Sequence variants of a nanobody against ClpS

The target is the bacterial ATP-dependent Clp protease adapter protein ClpS: MSKQNLEEIIQTGIADTELSTEISTAIKRPRKYKVLLLNDDYTPMDFVVEVLKHFFHLNEEVAIQVMLQVHFQGKGVCGVFTRDIAETKVALVNEYARMNQHPLLSSMEPE

The starting nanobody, numbered sequentially like the target: QVQLQESGGGLVQPGGSLRLSCAASGFIIRNSMMSWVRQAPGEGREWVSVIMAGSDSTYYVDSVKGRFTIARDNVKNTLYLLMDSLKSDDTAVYYCAKDTDPGRMGGWKYWGQGTQVTVSS

Here is the predicted structure of the unmutated complex.
Amino acid sequence: MSKQNLEEIIQTGIADTELSTEISTAIKRPRKYKVLLLNDDYTPMDFVVEVLKHFFHLNEEVAIQVMLQVHFQGKGVCGVFTRDIAETKVALVNEYARMNQHPLLSSMEPE
Amino acid sequence: QVQLQESGGGLVQPGGSLRLSCAASGFIIRNSMMSWVRQAPGEGREWVSVIMAGSDSTYYVDSVKGRFTIARDNVKNTLYLLMDSLKSDDTAVYYCAKDTDPGRMGGWKYWGQGTQVTVSS
């Protein structure tokens, strides 16, 4: 039985004893984290949009919306992930920004 | 010299409509990312809508999406905000803003004086 099927059964409230054991194991998940981009004065807007599309798989319209939120409000949420995935996304974005000589900064915080 | 002058604000009942204008001089409005930003009493400034440089691509904060429309008239060099279905939460001073560092995440430098919009019964 795949993990997708387990999650579907959990959502429907099925309480089969065999599935309850697997559901109990699957429910022990790490806390989720928001991955953020922080505003700065120098990073090109097009670069921020590229980062959002490439690392967070947002379409162009949504990526532009998040970029504008970063621009106007100082920070924007790129996605929500488990801790290990969020840490990886933050590291990859920051490395990519530095390789392209931009001060763009990604961070994370608990959801 | 860059100048922005907002007008068209006023007192309106909930559900009403207003059209704000921003007359621009000293630059070509089509070449700039232009925005509307508002500030309610005792609060910080909140972006409302953006129209991108060179294109007609427009973006809105969720609270106004479907009710407000940003537009520009490149002949008159004027930015508009068409506001429909107004709510008391829309009460604010509305500012027109021009991008001061085109294409970068940096801050806005040129603001108009603002126009007051008051939505009350």

All structures and binding outcomes here are computational estimates, and none has been measured.

1. V50I in CDR2 and G106Q in CDR3 together send computed binding sharply down. In the starting nanobody, V50 rests against target L68 and F72, and G106 forms a backbone hydrogen bond with target D41. The variant has no reliable modelled pose. A side chain at 106 may crowd the close approach of the two backbones, but the mutations are not tested separately.

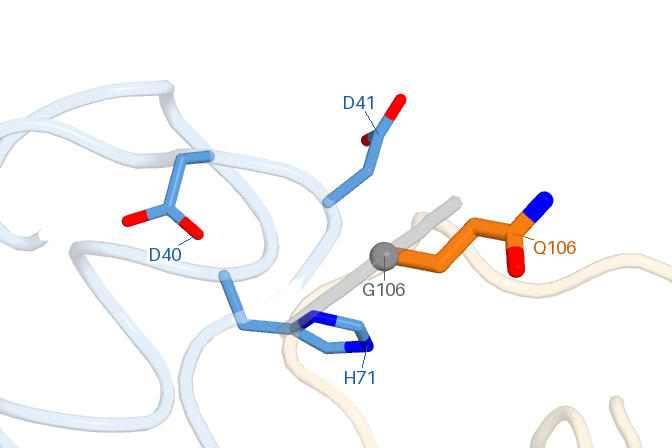
G106Q near target D40, D41 and H71, with the old side chain in gray, the new one in orange and target residues in blue. The close-ups each come from a single predicted structure, whose polar contacts are dashed; the text goes by what most predictions agree on, which may be fewer bonds.

2. V50I paired with R104Q in CDR3 is predicted to be very harmful. I50 still touches target L68 and F72, while Q104 stays against target Y42 but lacks arginine's hydrogen bond to its backbone. Elsewhere, binder W47 leaves target L68, and hydrogen bonds from binder Y60 to target Q65 and binder W108 to target H71 disappear, suggesting a broadly loosened fit.

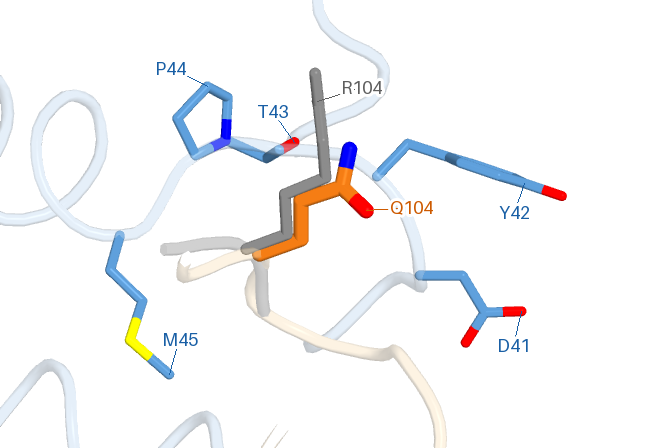
R104Q beside target residues D41 through M45.

3. With M105S and G106T, both in CDR3, predicted affinity decreases greatly. Binder M105 normally nestles among target T43, M45, V48, M67, V70 and H71, with its backbone hydrogen-bonded to N39, T43 and H71. The variant cannot be placed with confidence. Serine is probably too short and polar for this largely hydrophobic pocket, and threonine may obstruct the backbone pairing with target D41.

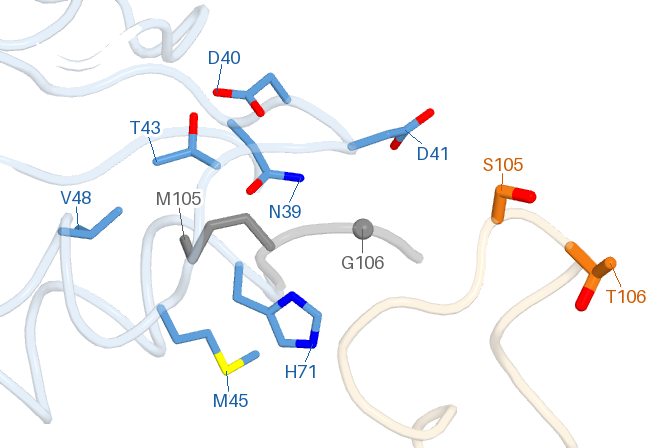
M105S and G106T laid onto the parent's pose, near target D41, T43, M45, V48 and H71.

4. Y59L in CDR2 with W108H in CDR3 comes out behind in the prediction. Binder Y59 lies against target I64 and L68, whereas leucine touches E61 and I64. Binder W108 contacts target H71 and F72 and hydrogen-bonds to H71, but the smaller histidine holds no lasting contact. Either mutation could account for the decline.

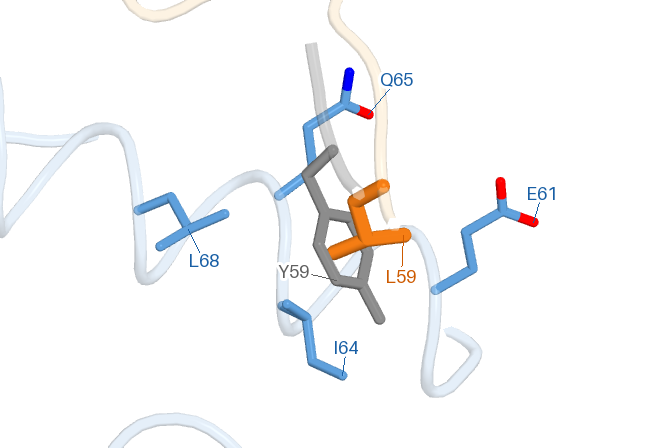
Y59L beside target E61, I64, Q65 and L68.

5. Y59G combined with G103T in CDR3 is computed to be strongly unfavorable. Glycine removes the ring that covers target I64 and L68, and threonine adds a branched side chain where binder G103 pairs with the backbone of target M45. No dependable pose emerges to show which matters more.

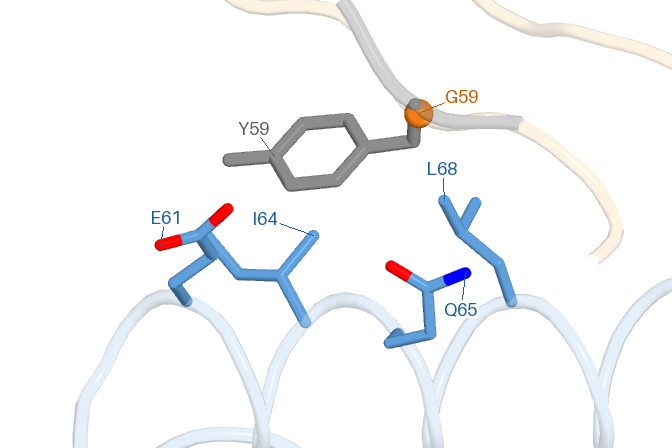
Y59G laid onto the parent's pose, with target E61, I64, Q65 and L68.

6. Computed binding goes down with Y59R and G103R. R59 forms a salt bridge with target E61 and keeps I64 but loses L68, while R103 preserves the backbone bond to target M45. Binder M33 and V50 also lose target M45 and L68, respectively. The salt bridge and new hydrogen bonds to target Q65 and Q73 apparently do not repay the lost hydrophobic packing.

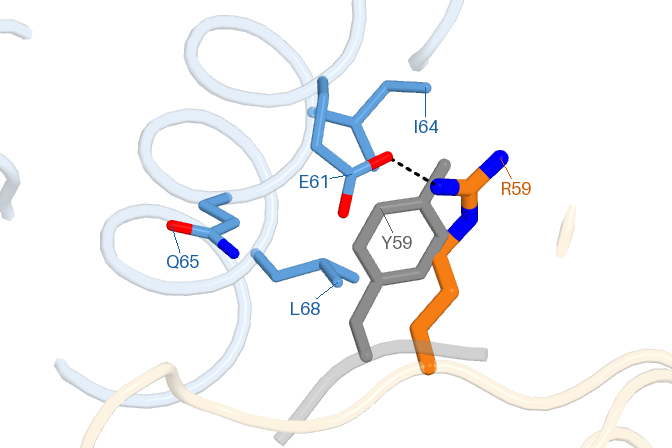
Y59R among target E61, I64, Q65 and L68.

7. Predicted affinity increases with T100D and R104L in CDR3, and this variant replaces the starting nanobody as the parent sequence. Neither threonine nor aspartate at 100 holds a steady target contact. At 104, leucine trades arginine's contacts with target Y42 for packing against target P44. A nonpolar side chain plausibly suits the proline ring, although an indirect effect of D100 is also possible.

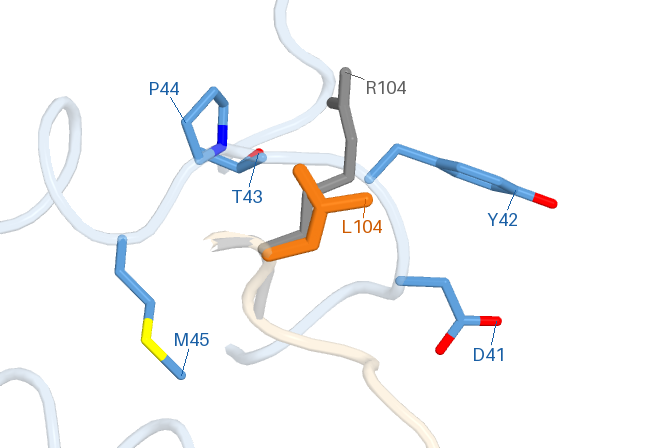
R104L alongside target residues D41 through M45.

8. W108P alone is predicted to be harmless, leaving binding about level, and is not carried forward. In this parent, W108 has no persistent target contact, which may explain the tolerance. Proline touches target F72 and binder Y59 gains target Q65, while binder W47 loses target L68 and binder Y60 loses its bond to Q65.

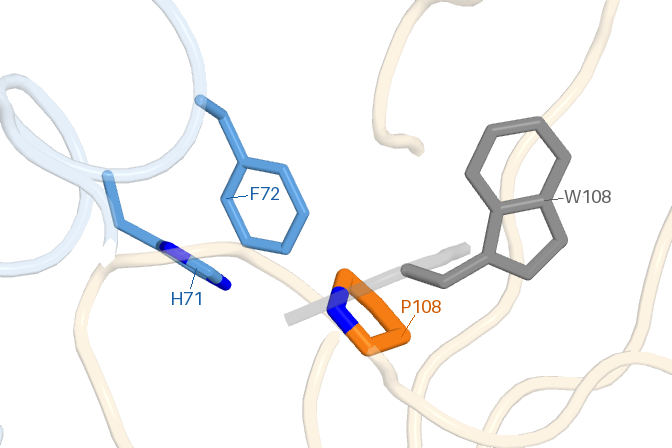
W108P next to target H71 and F72.

9. K109R in CDR3 leaves computed binding essentially unchanged, and the parent sequence keeps lysine. Lysine lies against target H71 and arginine against neighboring F72. The two long, positively charged side chains seem to offer contacts of similar worth.

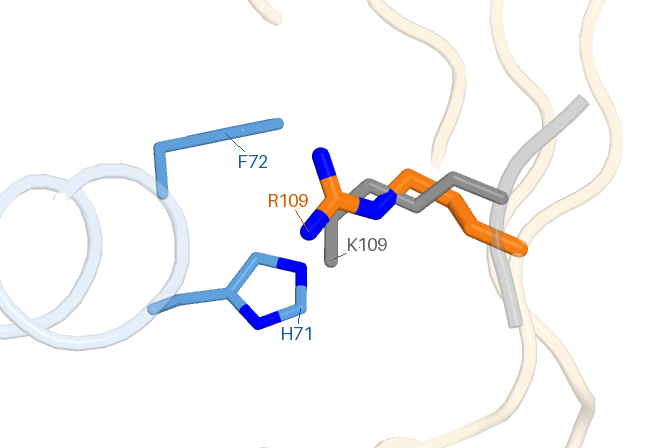
K109R next to target H71 and F72.

10. The CDR3 pair D99N and G106Y comes out far behind in the prediction. In the parent, D99 hydrogen-bonds to target H71, and G106 pairs with the backbones of target D40 and D41. The variant yields no trustworthy pose, possibly because a tyrosine ring cannot fit where the chains run so close.

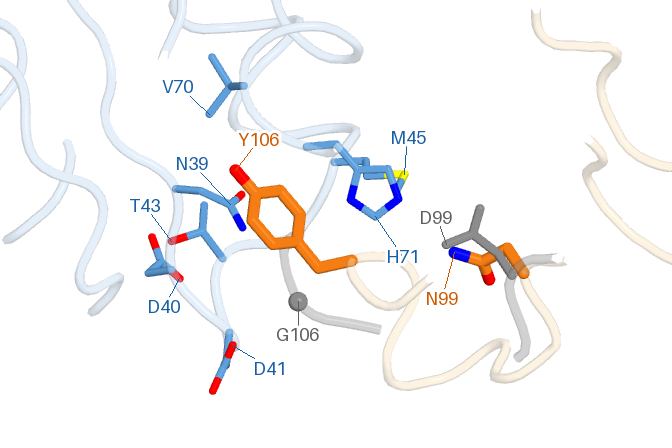
G106Y and D99N laid onto the parent's pose, near target D40, D41, M45 and H71.

11. G106Y with M33Q in CDR1 also greatly decreases predicted affinity. Glutamine puts a polar amide where binder M33 meets target M45, and again the complex cannot be modelled reliably. Tyrosine at 106 is common to this round and the previous one, making it the likelier cause, though it is not isolated.

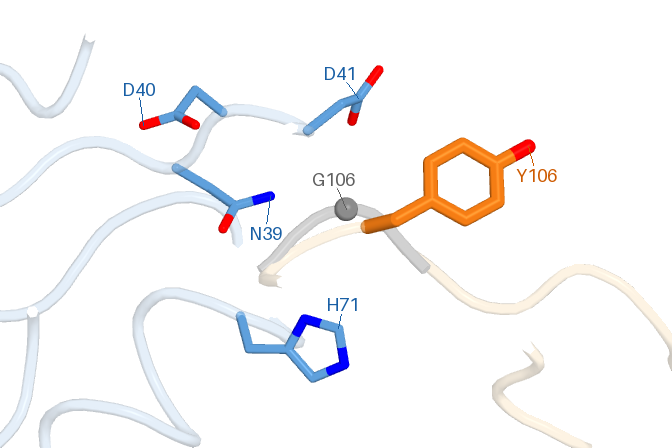
G106Y near target N39, D40, D41 and H71.

12. Y59W together with G107K in CDR3 is predicted to be highly harmful. The pose shifts: Y59 touches target E61, I64 and L68, but tryptophan lies against L68, Q69, F72 and Q73 and hydrogen-bonds to Q69. Binder G107 only grazes target H71, and lysine finds no steady partner. Binder S35 and V37 lose target F72, and binder W47 loses L68, so the new contacts seem to come at the expense of the original seating.

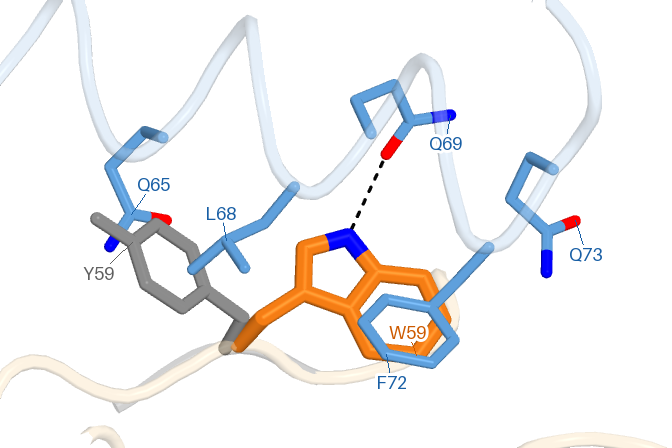
Y59W with the old binder laid onto the new pose, beside target Q65, L68, Q69, F72 and Q73.

13. L104T and G106S drive computed binding far down. Threonine merely brushes target D41 through M45, where leucine packs against P44. Serine touches target D41 and bonds through its backbone to target H71, but glycine's backbone bonds to D40 and D41 are gone. Even a small side chain at 106 may therefore be too much.

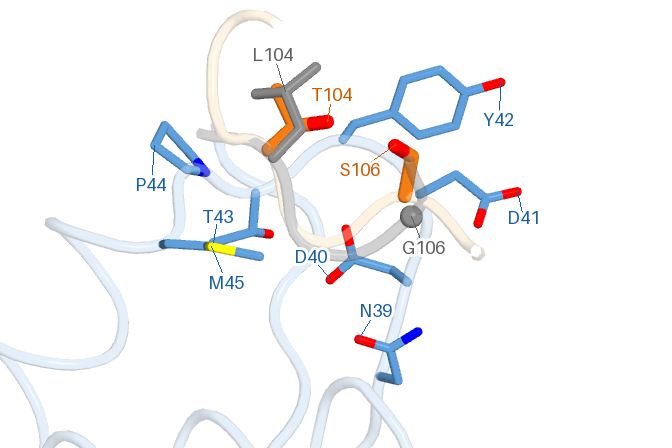
L104T and G106S along target residues N39 through M45.

14. D99Q with M105V is computed to be very unfavorable. Q99 exchanges the hydrogen bond to target H71 for contact with target M45. V105 retains much of the pocket but no longer reaches target M45 or M67, and binder G106 loses its bond to target D41. Hydrophobic character alone seems insufficient here, and methionine's length and flexibility probably matter too.

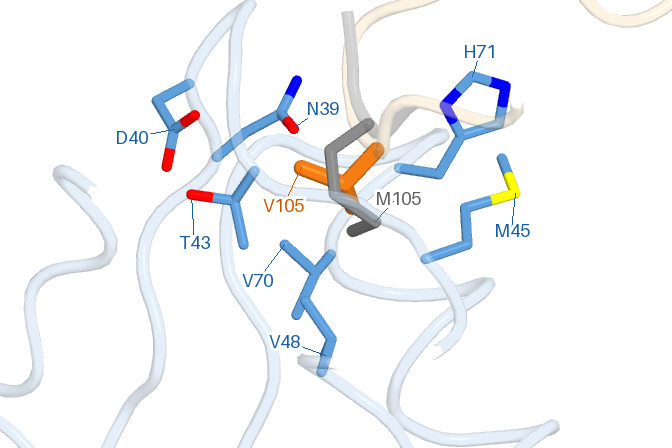
M105V among target N39, D40, T43, M45, V48, V70 and H71.

15. P102S, a single CDR3 mutation, is predicted to be helpful and joins the parent sequence. Neither residue makes steady contact with the target. Binder L104 gains target Y42, while binder V50 loses target F72 and binder M105 loses its bond to target N39. These contacts do not clearly explain the gain; releasing proline's backbone constraint may let the loop settle better.

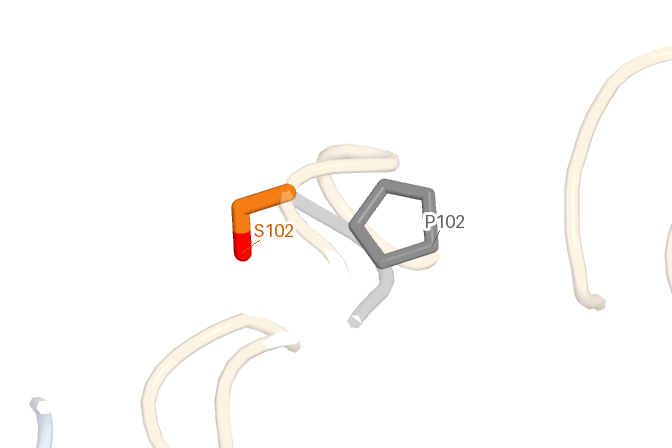
P102S, with no target residue close enough to be drawn.

16. Predicted affinity decreases steeply with M33G and W108L. In the current parent, M33 contacts target M45, and W108 once more lies against target H71 and F72, with a hydrogen bond to H71. Neither replacement keeps a stable contact. The tolerance of W108P points toward M33G as the cause, but that round used a parent whose W108 was not engaged, so both losses may count.

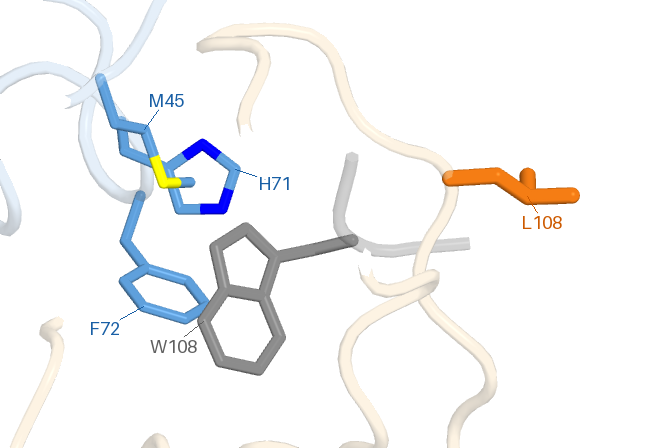
W108L near target M45, H71 and F72.

17. D99H with L104Y comes out ahead in the prediction and becomes the parent sequence. Histidine packs against target M45, where aspartate only skims M45 and H71. Tyrosine keeps leucine's partners, target Y42 and P44, and may offer their rings a broader surface. Binder R45 gains a hydrogen bond to the backbone of target F72 and binder W108 reaches target L68, while binder D62 loses its bond to target Q65. Neither mutation can be credited alone.

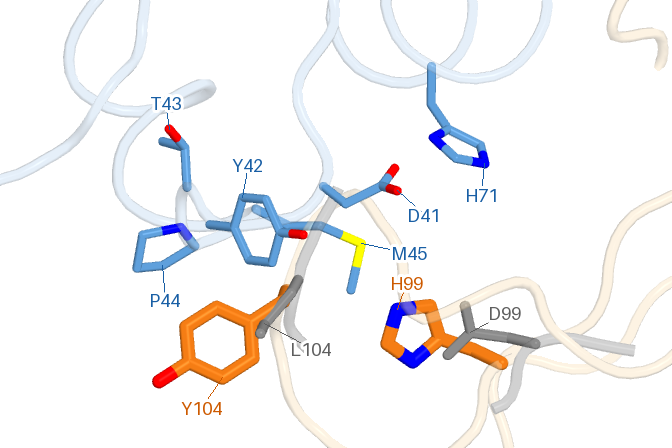
L104Y and D99H with target D41 through M45 and H71.

18. S35N in CDR1 and G106K take computed binding down sharply, so the parent sequence stands. N35 still touches target F72, but K106 lies against target D41 without glycine's backbone hydrogen bond. In the binder framework, V37 and R45 lose target F72 and E46 loses target Q73, suggesting that the added bulk disturbs the wider fit.

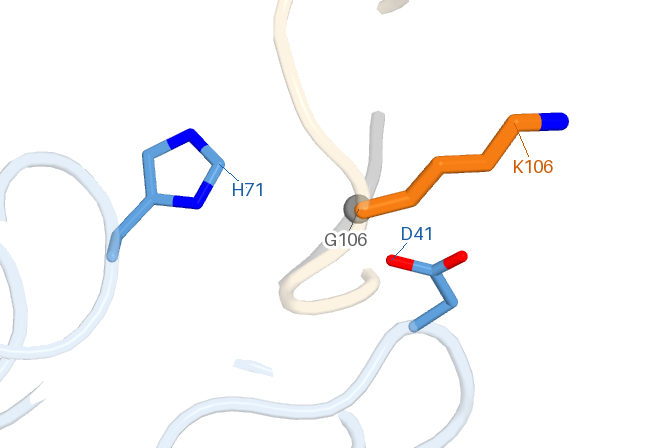
G106K near target D41 and H71.

The best design overall comes from round 17. It carries D99H, T100D, P102S and R104Y relative to the start, with much higher predicted affinity and a confidently modelled interface: QVQLQESGGGLVQPGGSLRLSCAASGFIIRNSMMSWVRQAPGEGREWVSVIMAGSDSTYYVDSVKGRFTIARDNVKNTLYLLMDSLKSDDTAVYYCAKHDDSGYMGGWKYWGQGTQVTVSS

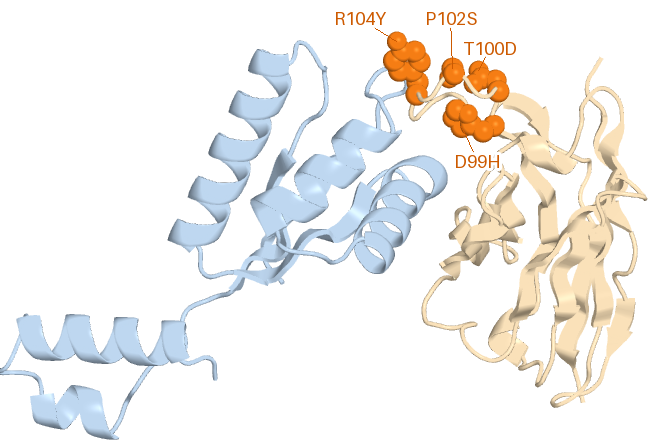
The whole final complex, with the target in pale blue, the binder in pale orange and side chains that differ from the start as orange spheres.

The predictions favor a CDR3 that lies backbone to backbone with the ClpS loop, pairing binder G103, M105 and G106 with target M45, T43 and D41. Position 105 appears to need a long, flexible, nonpolar side chain that reaches target M45 and M67, and position 106 appears to need glycine. Every variant altering either falls far behind, though each carries a second mutation. The favored designs have leucine or tyrosine at 104 against target P44, and the best adds histidine at 99 against target M45, with D100 and S102 making no steady contact.

Along the target helix, the predictions favor hydrophobic and aromatic cover. Binder V37, W47, W108 and W111 join the small S35 around target F72; binder W47, V50 and W108 meet target L68; and binder Y59 lies on target E61 and I64. They also favor keeping binder M33 against target M45. They argue against adding a side chain at 106, shortening 105, replacing Y59, or giving up nonpolar packing in return for new polar contacts.